# Tracing substitutions in an antibody against a BolA-like protein

The target is a eukaryotic BolA-like protein: MHAALAARLDAVHVKVTDVSGGCGSMFDIEVASEQFEGQSRVKQHRMVNEILKEEIKSMHGLTIRTMTPTQFANKA

The starting antibody Fv, numbered sequentially along each chain, is: VH: QVQLQQSGAELVKPGASVKISCKASGYDFALSLMNWVKQRPGKGLEWIGQIYPLFGETNYNGKFKGKATLTADKSSSTAYMQFSSLTSEDSAVYFCARFGGGKYGGKFYWGQGTTLTVSS VL: DIQMTQTTSSLSASLGDRVSISCRASQDILKYLNWYQQKPDGTVKLLIHYTSNRASGVPSRFSGSGFGTDYSLTITNLEQEDIATYFCQQRAVLPYTFGAGTKLEIK

This is the structural model for those sequences.
């Protein structure tokens, strides 16, 4: 997941956390990318869901946080 | 507008170190990834890695881990790539680049290239 | 790592011709494929991104197509300025990887 998100979104930040204790069924995903600039929150999440569409089929839970590079810089 | 100006050609001996610079202008350097690419004569292109200048976070091609070190100086809008323990295999033209052109677009610019020659 | 193969290393054609350059990936790259042009002076320019999207300022005689593992760049009405080496690059997964290039010469 990390290598695909980083590549396809040209992301400045990607964090993928298995929150299911290593079972691979529940994930928290954080992504910052220039490609999110000017896009609605819904569109940003759709972009992530499209990249992960095969992985999502085996998940029971998924939380997605999307940010622009400026938003990410301000959060840190 | 956007420019990536690389340092000049280098001629070095085997075993030496070298540091190539890439000065950016015309965009927010700290907030955008900078990539580095190797081109050997008559060969294709190899991705070395990328740096997020604001925090200095890097992703390396495993092939170049331990060979290349990427750094950035936000105050001068300059990215650096340092090689150590140079061999003739490191003789190449090296580019800094903003990679755009994902599915949703993006900005792209390539530096003019820096020729590195490792010769005894 | 995903291997990118351009089986044709050089190609010779005449002005006004139509040519196609092939690129094959070792696995499905889901259309995350770019085409770059490197002029003889060494300068590199993005031509096509995401298989078929022309970059800003690229003439419409350049087009891209493909899916899965098989992709192509087509150039119509060849002009003298099209003398260059053309590289494909996958952007589906890190590390990014490139084809070895196809050198286009015009008679």
């Amino acid at each position: 997941m990390h290598a695909a998100l980083a590549a396809r979104l040209d992301a400045v930040h990607v964090k993928v956390t298995d929150v299911s204790g290593g079972c691979g069924s529940m994930f928290d995903i954080e992504v910052a990318s220039e490609q999110f600039e000017g896009q609605s929150r819904v569109k940003q999440h759709r972009m992530v869901n499209e990249i992960l569409k095969e992985e999502i089929k085996s998940m029971h839970g998924l939380t997605i946080r999307t940010m622009t590079p400026t938003q990410f810089a301000n959060k840190a | 507008q956007v420019q990536l100006q690389q340092s000049g050609a280098e001629l070095v001996k085997p075993g030496a170190s070298v540091k190539i610079s890439c000065k950016a202008s015309g965009y927010d350097f700290a907030l955008s990834l900078m990539n580095w690419v190797k081109q050997r004569p008559g060969k294709g292109l190899e991705w070395i890695g990328q740096i997020y200048p604001l925090f200095g976070e890097t992703n390396y091609n495993g092939k170049f881990k331990g060979k290349a070190t990427l750094t950035a100086d936000k105050s001068s809008s300059t990215a650096y790539m340092q090689f150590s323990s140079l061999t003739s295999e490191d003789s190449a033209v090296y580019f800094c680049a903003r990679f755009g052109g994902g599915k949703y677009g993006g900005k792209f610019y390539w530096g003019q290239g820096t020729t590195l020659t490792v010769s005894s | 790592d995903i291997q990118m193969t351009q089986t044709t290393s050089s190609l010779s054609a005449s002005l006004g011709d139509r040519v196609s350059i092939s690129c094959r990936a070792s696995q499905d790259i889901l259309k995350y494929l770019n085409w770059y042009q490197q002029k003889p002076d060494g300068t590199v320019k993005l031509l096509i991104h995401y298989t078929s999207n022309r970059a800003s300022g690229v003439p419409s005689r350049f087009s891209g197509s493909g899916f899965g593992t098989d992709y192509s760049l087509t150039i119509t009405n060849l002009e003298q300025e099209d003398i260059a080496t053309y590289f494909c690059q996958q952007r589906a997964v890190l590390p990014y990887t490139f084809g070895a290039g196809t050198k286009l010469e015009i008679k």

All structures and binding changes here are computational predictions rather than laboratory measurements.

## 1. What do heavy K103Y and light Y32I do?

This mutant is predicted to be strongly deleterious relative to the starting design, our first template. In the template, heavy K103 in CDR-H3 forms a salt bridge with target E50, and light Y32 in CDR-L1 packs against target R8. The substitutions remove a charge and an aromatic ring, but the mutant's placement is too uncertain to show which matters.

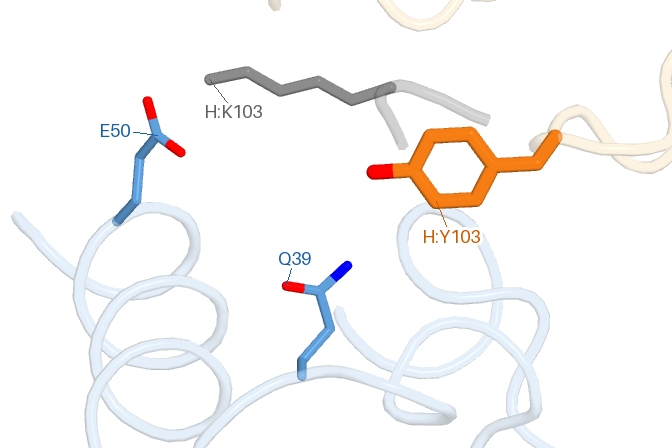
Heavy K103Y overlaid on the template pose near target Q39 and E50, with the old side chain gray, the new one orange and target residues blue. Dashes in these pictures mark polar contacts in a single prediction; a bond that most other predictions lack is treated as absent in the text.

## 2. How do heavy L54S and light L94S fare?

The prediction is deleterious. Heavy L54 rests on target A73, while light L94 covers target A6 and A7 and shares a backbone hydrogen bond with target A3. No reliable pose emerges, though small, polar serines plausibly cover these helical alanines poorly.

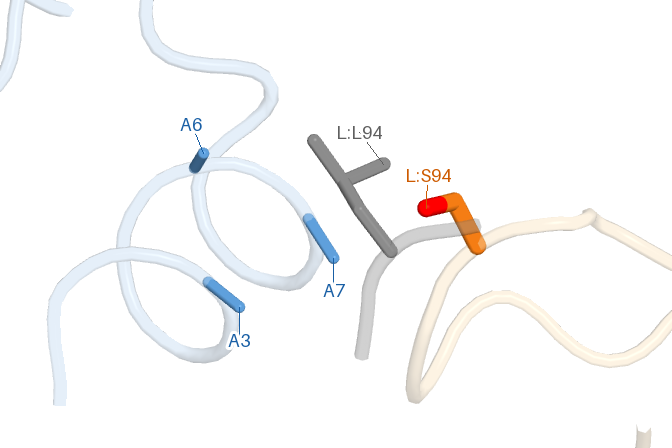
Light L94S beside target A3, A6 and A7.

## 3. What about heavy L33E with light Y32S?

A strongly deleterious effect is predicted, with no dependable structure. Heavy L33 in CDR-H1 packs against target D10 and V12, so glutamate there may be repelled by the aspartate. Light Y32S also removes the ring lying against target R8.

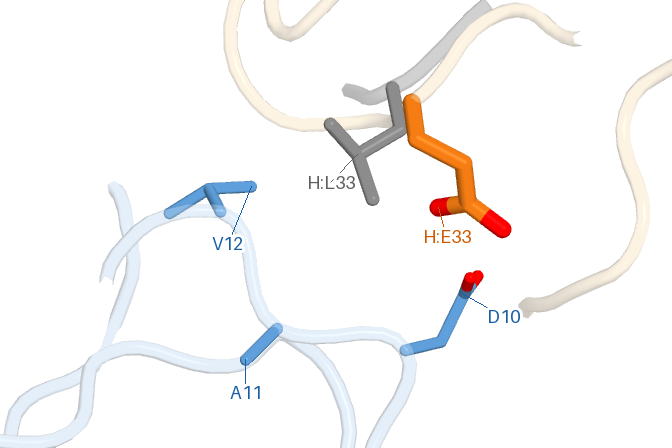
Heavy L33E overlaid on the template pose near target D10, A11 and V12.

## 4. What follows from heavy F99H and light Y96K?

The pair is predicted to be neutral. Light K96 trades the tyrosine's packing and hydrogen bond at target A7 for a salt bridge with target D10, while heavy H99 only grazes the target. Heavy K103 loses its bridge to target E50 and nears the like-charged target K43, so gains and losses may cancel.

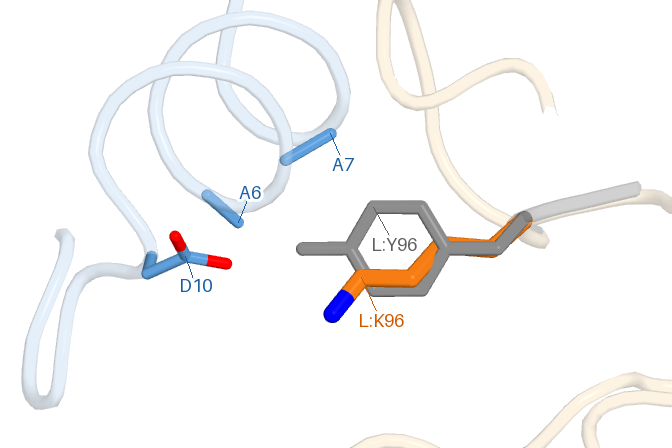
Light Y96K with target A6, A7 and D10.

## 5. How do heavy Y104F, light Y32S and light R91F combine?

Together they are predicted to be strongly deleterious. They remove the heavy Y104 hydroxyl that bonds to target E50, the ring against target R8, and the light R91 charge that pairs with target D10. Without a trustworthy pose, these losses cannot be weighed separately.

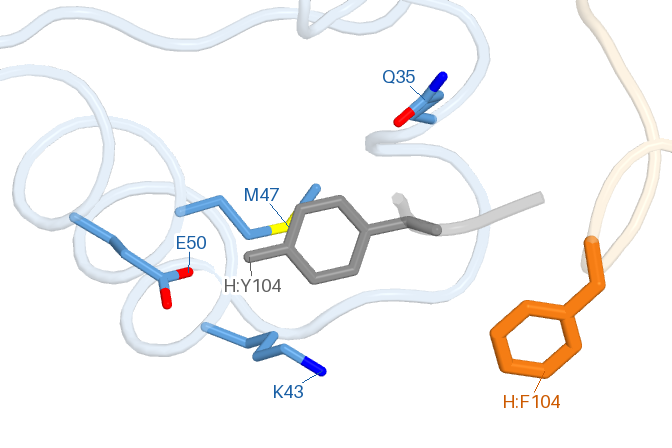
Heavy Y104F overlaid on the template pose near target Q35, K43, M47 and E50.

## 6. What is the effect of heavy Y52L and G105R?

This combination is predicted to be deleterious. Heavy R105 gains packing on target Q35, but heavy L52 in CDR-H2 keeps only target V12, where tyrosine also reached target F72. Losing that aromatic contact may contribute, as may the lost hydrogen bond from heavy S32 to target E34.

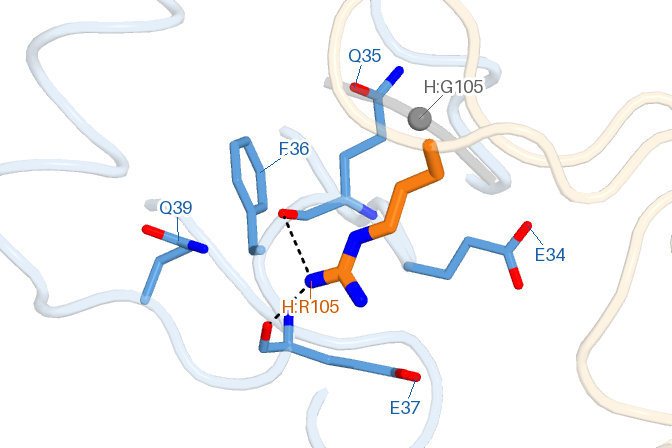
Heavy G105R near target E34, Q35, F36, E37 and Q39.

## 7. Where do heavy Y52F and G102P lead?

They are predicted to be beneficial, and this mutant becomes the template. Heavy F52 retains both target V12 and F72, suggesting that the ring suffices. Heavy P102 packs on target E37 and may stiffen CDR-H3, where the backbone of heavy G101 now bonds to target E34. The heavy K103 bridge to target E50 disappears, so it seems dispensable.

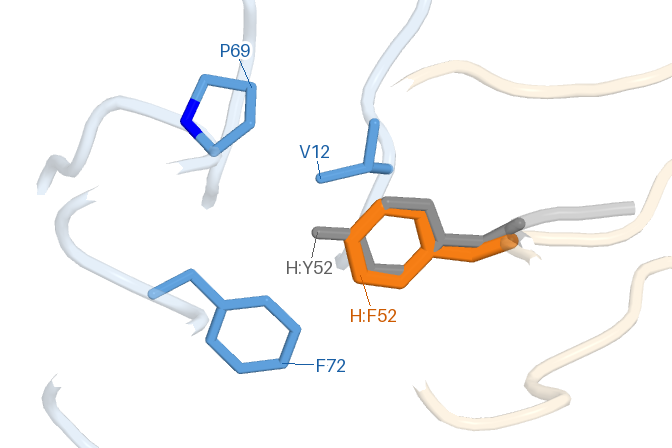
Heavy Y52F with target V12, P69 and F72.

## 8. What happens with heavy G101T and light A92I?

The predicted effect is strongly deleterious. Light I92 keeps its backbone bond to target R8 and adds packing, but heavy T101 loses the glycine's bond to target E34. A branched side chain may suit either loop poorly; the contacts alone hardly explain so large a drop.

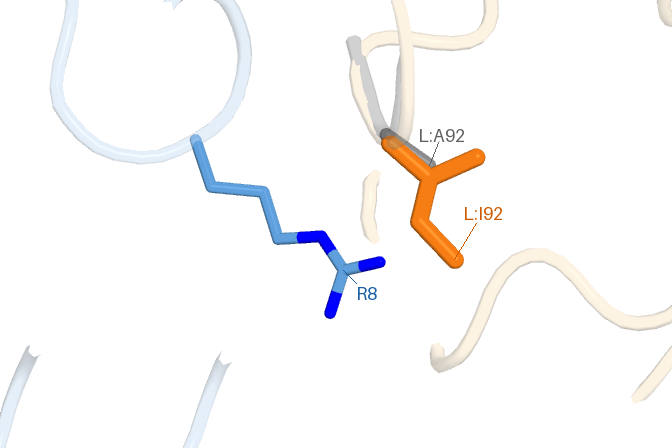
Light A92I beside target R8.

## 9. What do heavy F55L and E57D change?

The outcome is predicted to be neutral, and the template stays. Heavy L55 holds target F72 but releases A73 and A76, and the shorter heavy D57 loses a hydrogen bond to target H13. Those outer contacts appear to matter little.

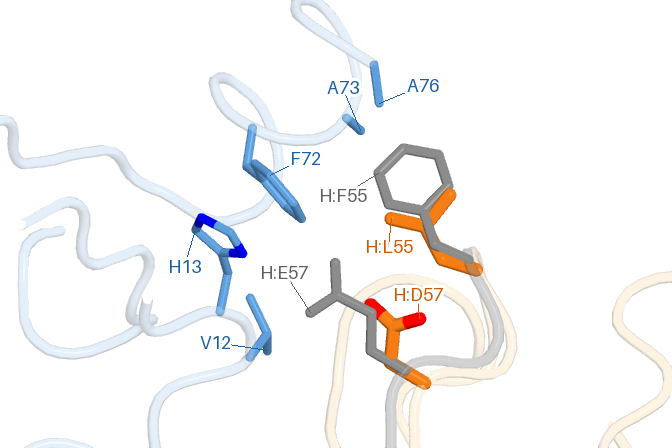
Heavy F55L and E57D near target V12, H13, F72, A73 and A76.

## 10. How about heavy L33S, G100N and P102R?

This mutant is predicted to be strongly deleterious. Heavy S33 swaps packing on target V12 for a hydrogen bond to target D10, heavy N100 makes no lasting contact, and heavy R102 gives up the proline's packing on target E37. Heavy F52 also leaves target F72, and light R91 loses its salt bridge. One new hydrogen bond seems poor compensation.

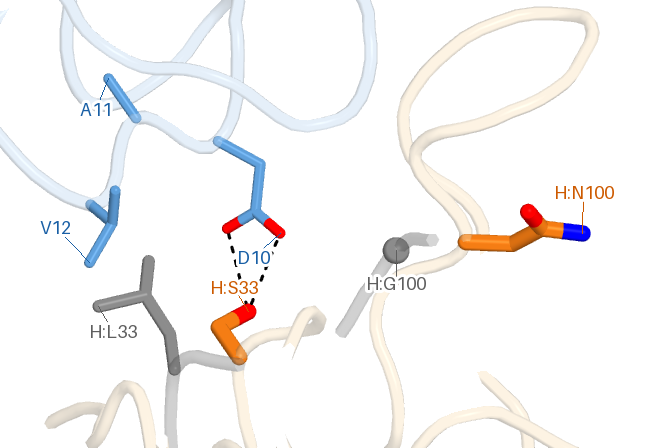
Heavy L33S and G100N near target D10, A11 and V12.

## 11. What comes of heavy F52W, heavy F55L and light Y32Q?

The three are predicted to be strongly deleterious. Heavy W52 additionally reaches target P69, heavy L55 keeps only target F72, and light Q32 still packs on target R8. However, the salt bridge from heavy R98 to target E34 and the backbone bond from light A92 to target R8 both vanish. Since heavy F55L was tolerated earlier, the other substitutions are likelier causes.

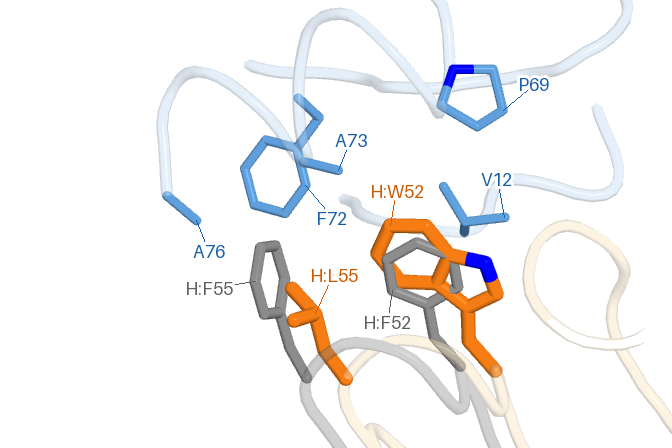
Heavy F52W and F55L with target V12, P69, F72, A73 and A76.

## 12. How do heavy L31Y, G100M and Y104W perform?

A deleterious result is predicted. Heavy Y31 extends its packing from target P69 to T70 and A73, but heavy M100 adds little and heavy W104 loses close contact with target Q35. The heavy G101 bond to target E34 also goes, suggesting that the extra bulk unsettles CDR-H3.

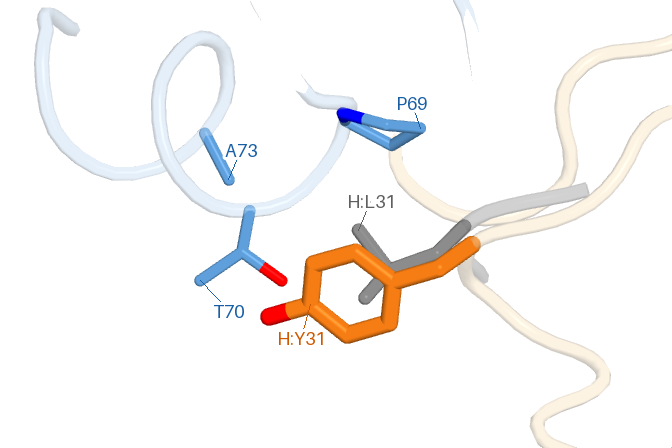
Heavy L31Y against target P69, T70 and A73.

## 13. What about heavy F99N, light L30V and light Y32N?

This set is predicted to be strongly deleterious and yields no credible pose. In the template, heavy F99 only brushes target D10, and light L30 only brushes target R8. Light Y32 packs properly against that arginine, making it a suspect, although the other two could support their loops.

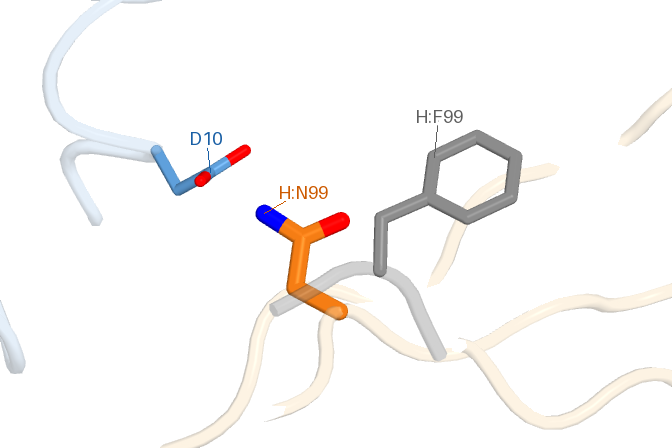
Heavy F99N overlaid on the template pose near target D10.

## 14. What do heavy G101P and light Y96L bring?

The pair is predicted to be beneficial and is carried into the template. Heavy P101 exchanges a backbone bond to target E34 for packing on target D10, E34 and Q35. Heavy P102 now meets target R8, and heavy K107 forms a salt bridge with target E34. Light L96 surrenders the tyrosine's hydrogen bonds to target A7 and D10, so a better-seated CDR-H3 is a plausible source of the gain.

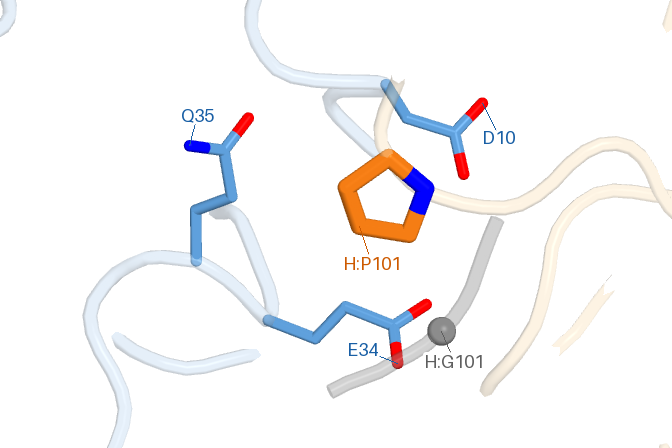
Heavy G101P near target D10, E34 and Q35, with the previous binder overlaid on the new pose.

## 15. What results from heavy F52Y and light A92N?

The prediction here is deleterious. Heavy Y52 keeps the same packing partners, light N92 adds a hydrogen bond to target R8, and heavy F55 slips off target A73. These modest changes do not clearly explain the result.

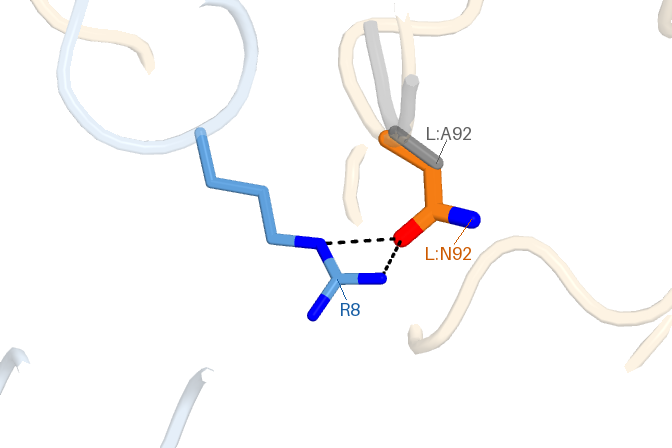
Light A92N beside target R8.

## 16. How does the template respond to heavy L33G and F55N?

The response is predicted to be strongly deleterious. Heavy G33 abandons target D10 and V12, heavy N55 keeps only faint contacts, and heavy F52 loses target F72. Stripping two hydrophobic side chains probably leaves this nonpolar patch poorly covered.

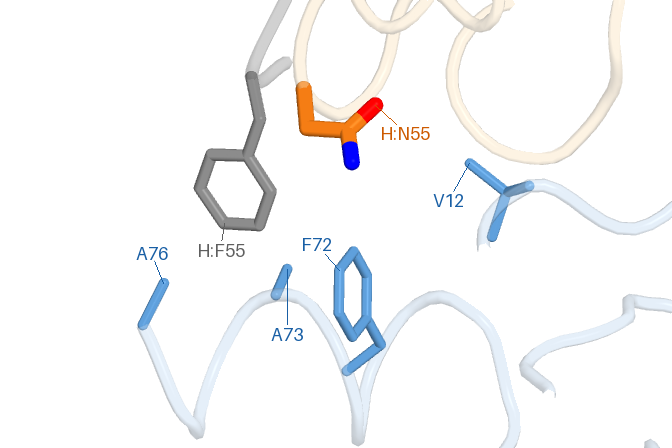
Heavy F55N near target V12, F72, A73 and A76.

## 17. What do heavy L54H, E57N and K103L do together?

They are predicted to be beneficial, and all three are kept. Heavy H54 preserves packing on target A73 and adds a hydrogen bond to its backbone. Heavy N57 bonds to the backbone of target V12, which glutamate only grazed. Heavy L103, like the lysine, scarcely contacts target Q35. The new backbone bonds may explain the gain, though no substitution is isolated.

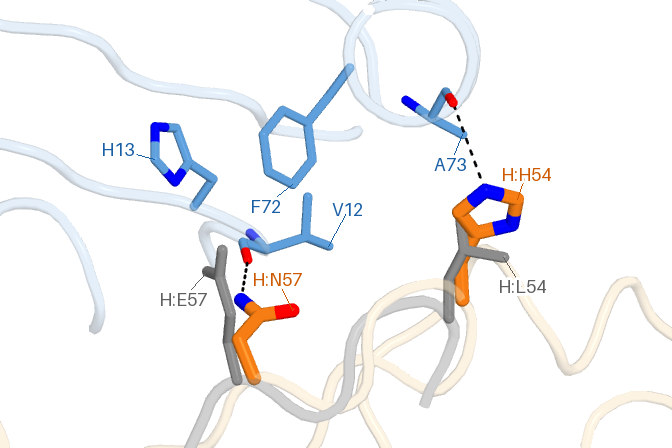
Heavy L54H and E57N with target V12, H13, F72 and A73.

## What does this target want from a binder?

The best design carries heavy Y52F, L54H, E57N, G101P, G102P and K103L, plus light Y96L. It is predicted to bind far better than the start, with a confidently modelled interface.

Its sequence is: VH: QVQLQQSGAELVKPGASVKISCKASGYDFALSLMNWVKQRPGKGLEWIGQIFPHFGNTNYNGKFKGKATLTADKSSSTAYMQFSSLTSEDSAVYFCARFGPPLYGGKFYWGQGTTLTVSS VL: DIQMTQTTSSLSASLGDRVSISCRASQDILKYLNWYQQKPDGTVKLLIHYTSNRASGVPSRFSGSGFGTDYSLTITNLEQEDIATYFCQQRAVLPLTFGAGTKLEIK

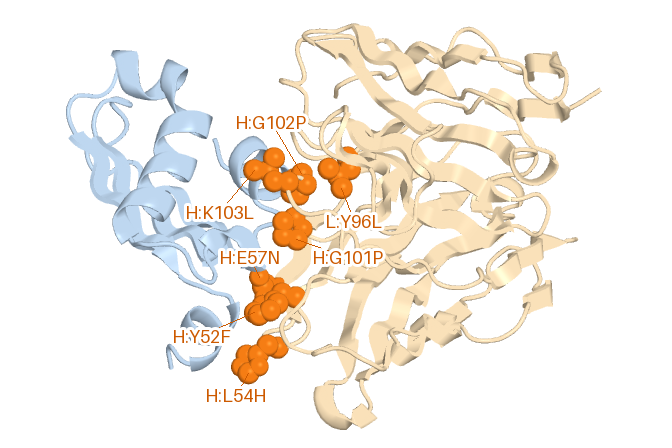
The final complex, with the target pale blue, the binder pale orange and side chains that differ from the start as orange spheres.

The predictions favor hydrophobic cover over target V12 and F72: leucine at heavy 33, phenylalanine at heavy 52, and phenylalanine or leucine at heavy 55. Around that patch, heavy L31 rests on target P69 and T70, while heavy H54 and N57 offer hydrogen bonds to the target backbone.

They also favor arginines at heavy 98 and light 91, paired with target E34 and D10. In CDR-H3, prolines at heavy 101 and 102 and tyrosine at heavy 104 pack across target R8, E34 and Q35. Light Y32 and a small light A92 hold target R8, and light V93 and L94 cover the alanines of the target's first helix.

The main things to avoid are replacing light Y32 or heavy L33, since every mutant doing so is predicted to be strongly deleterious, and trading hydrophobic packing for an isolated polar contact. Because the substitutions always come in groups, each of these preferences remains an inference.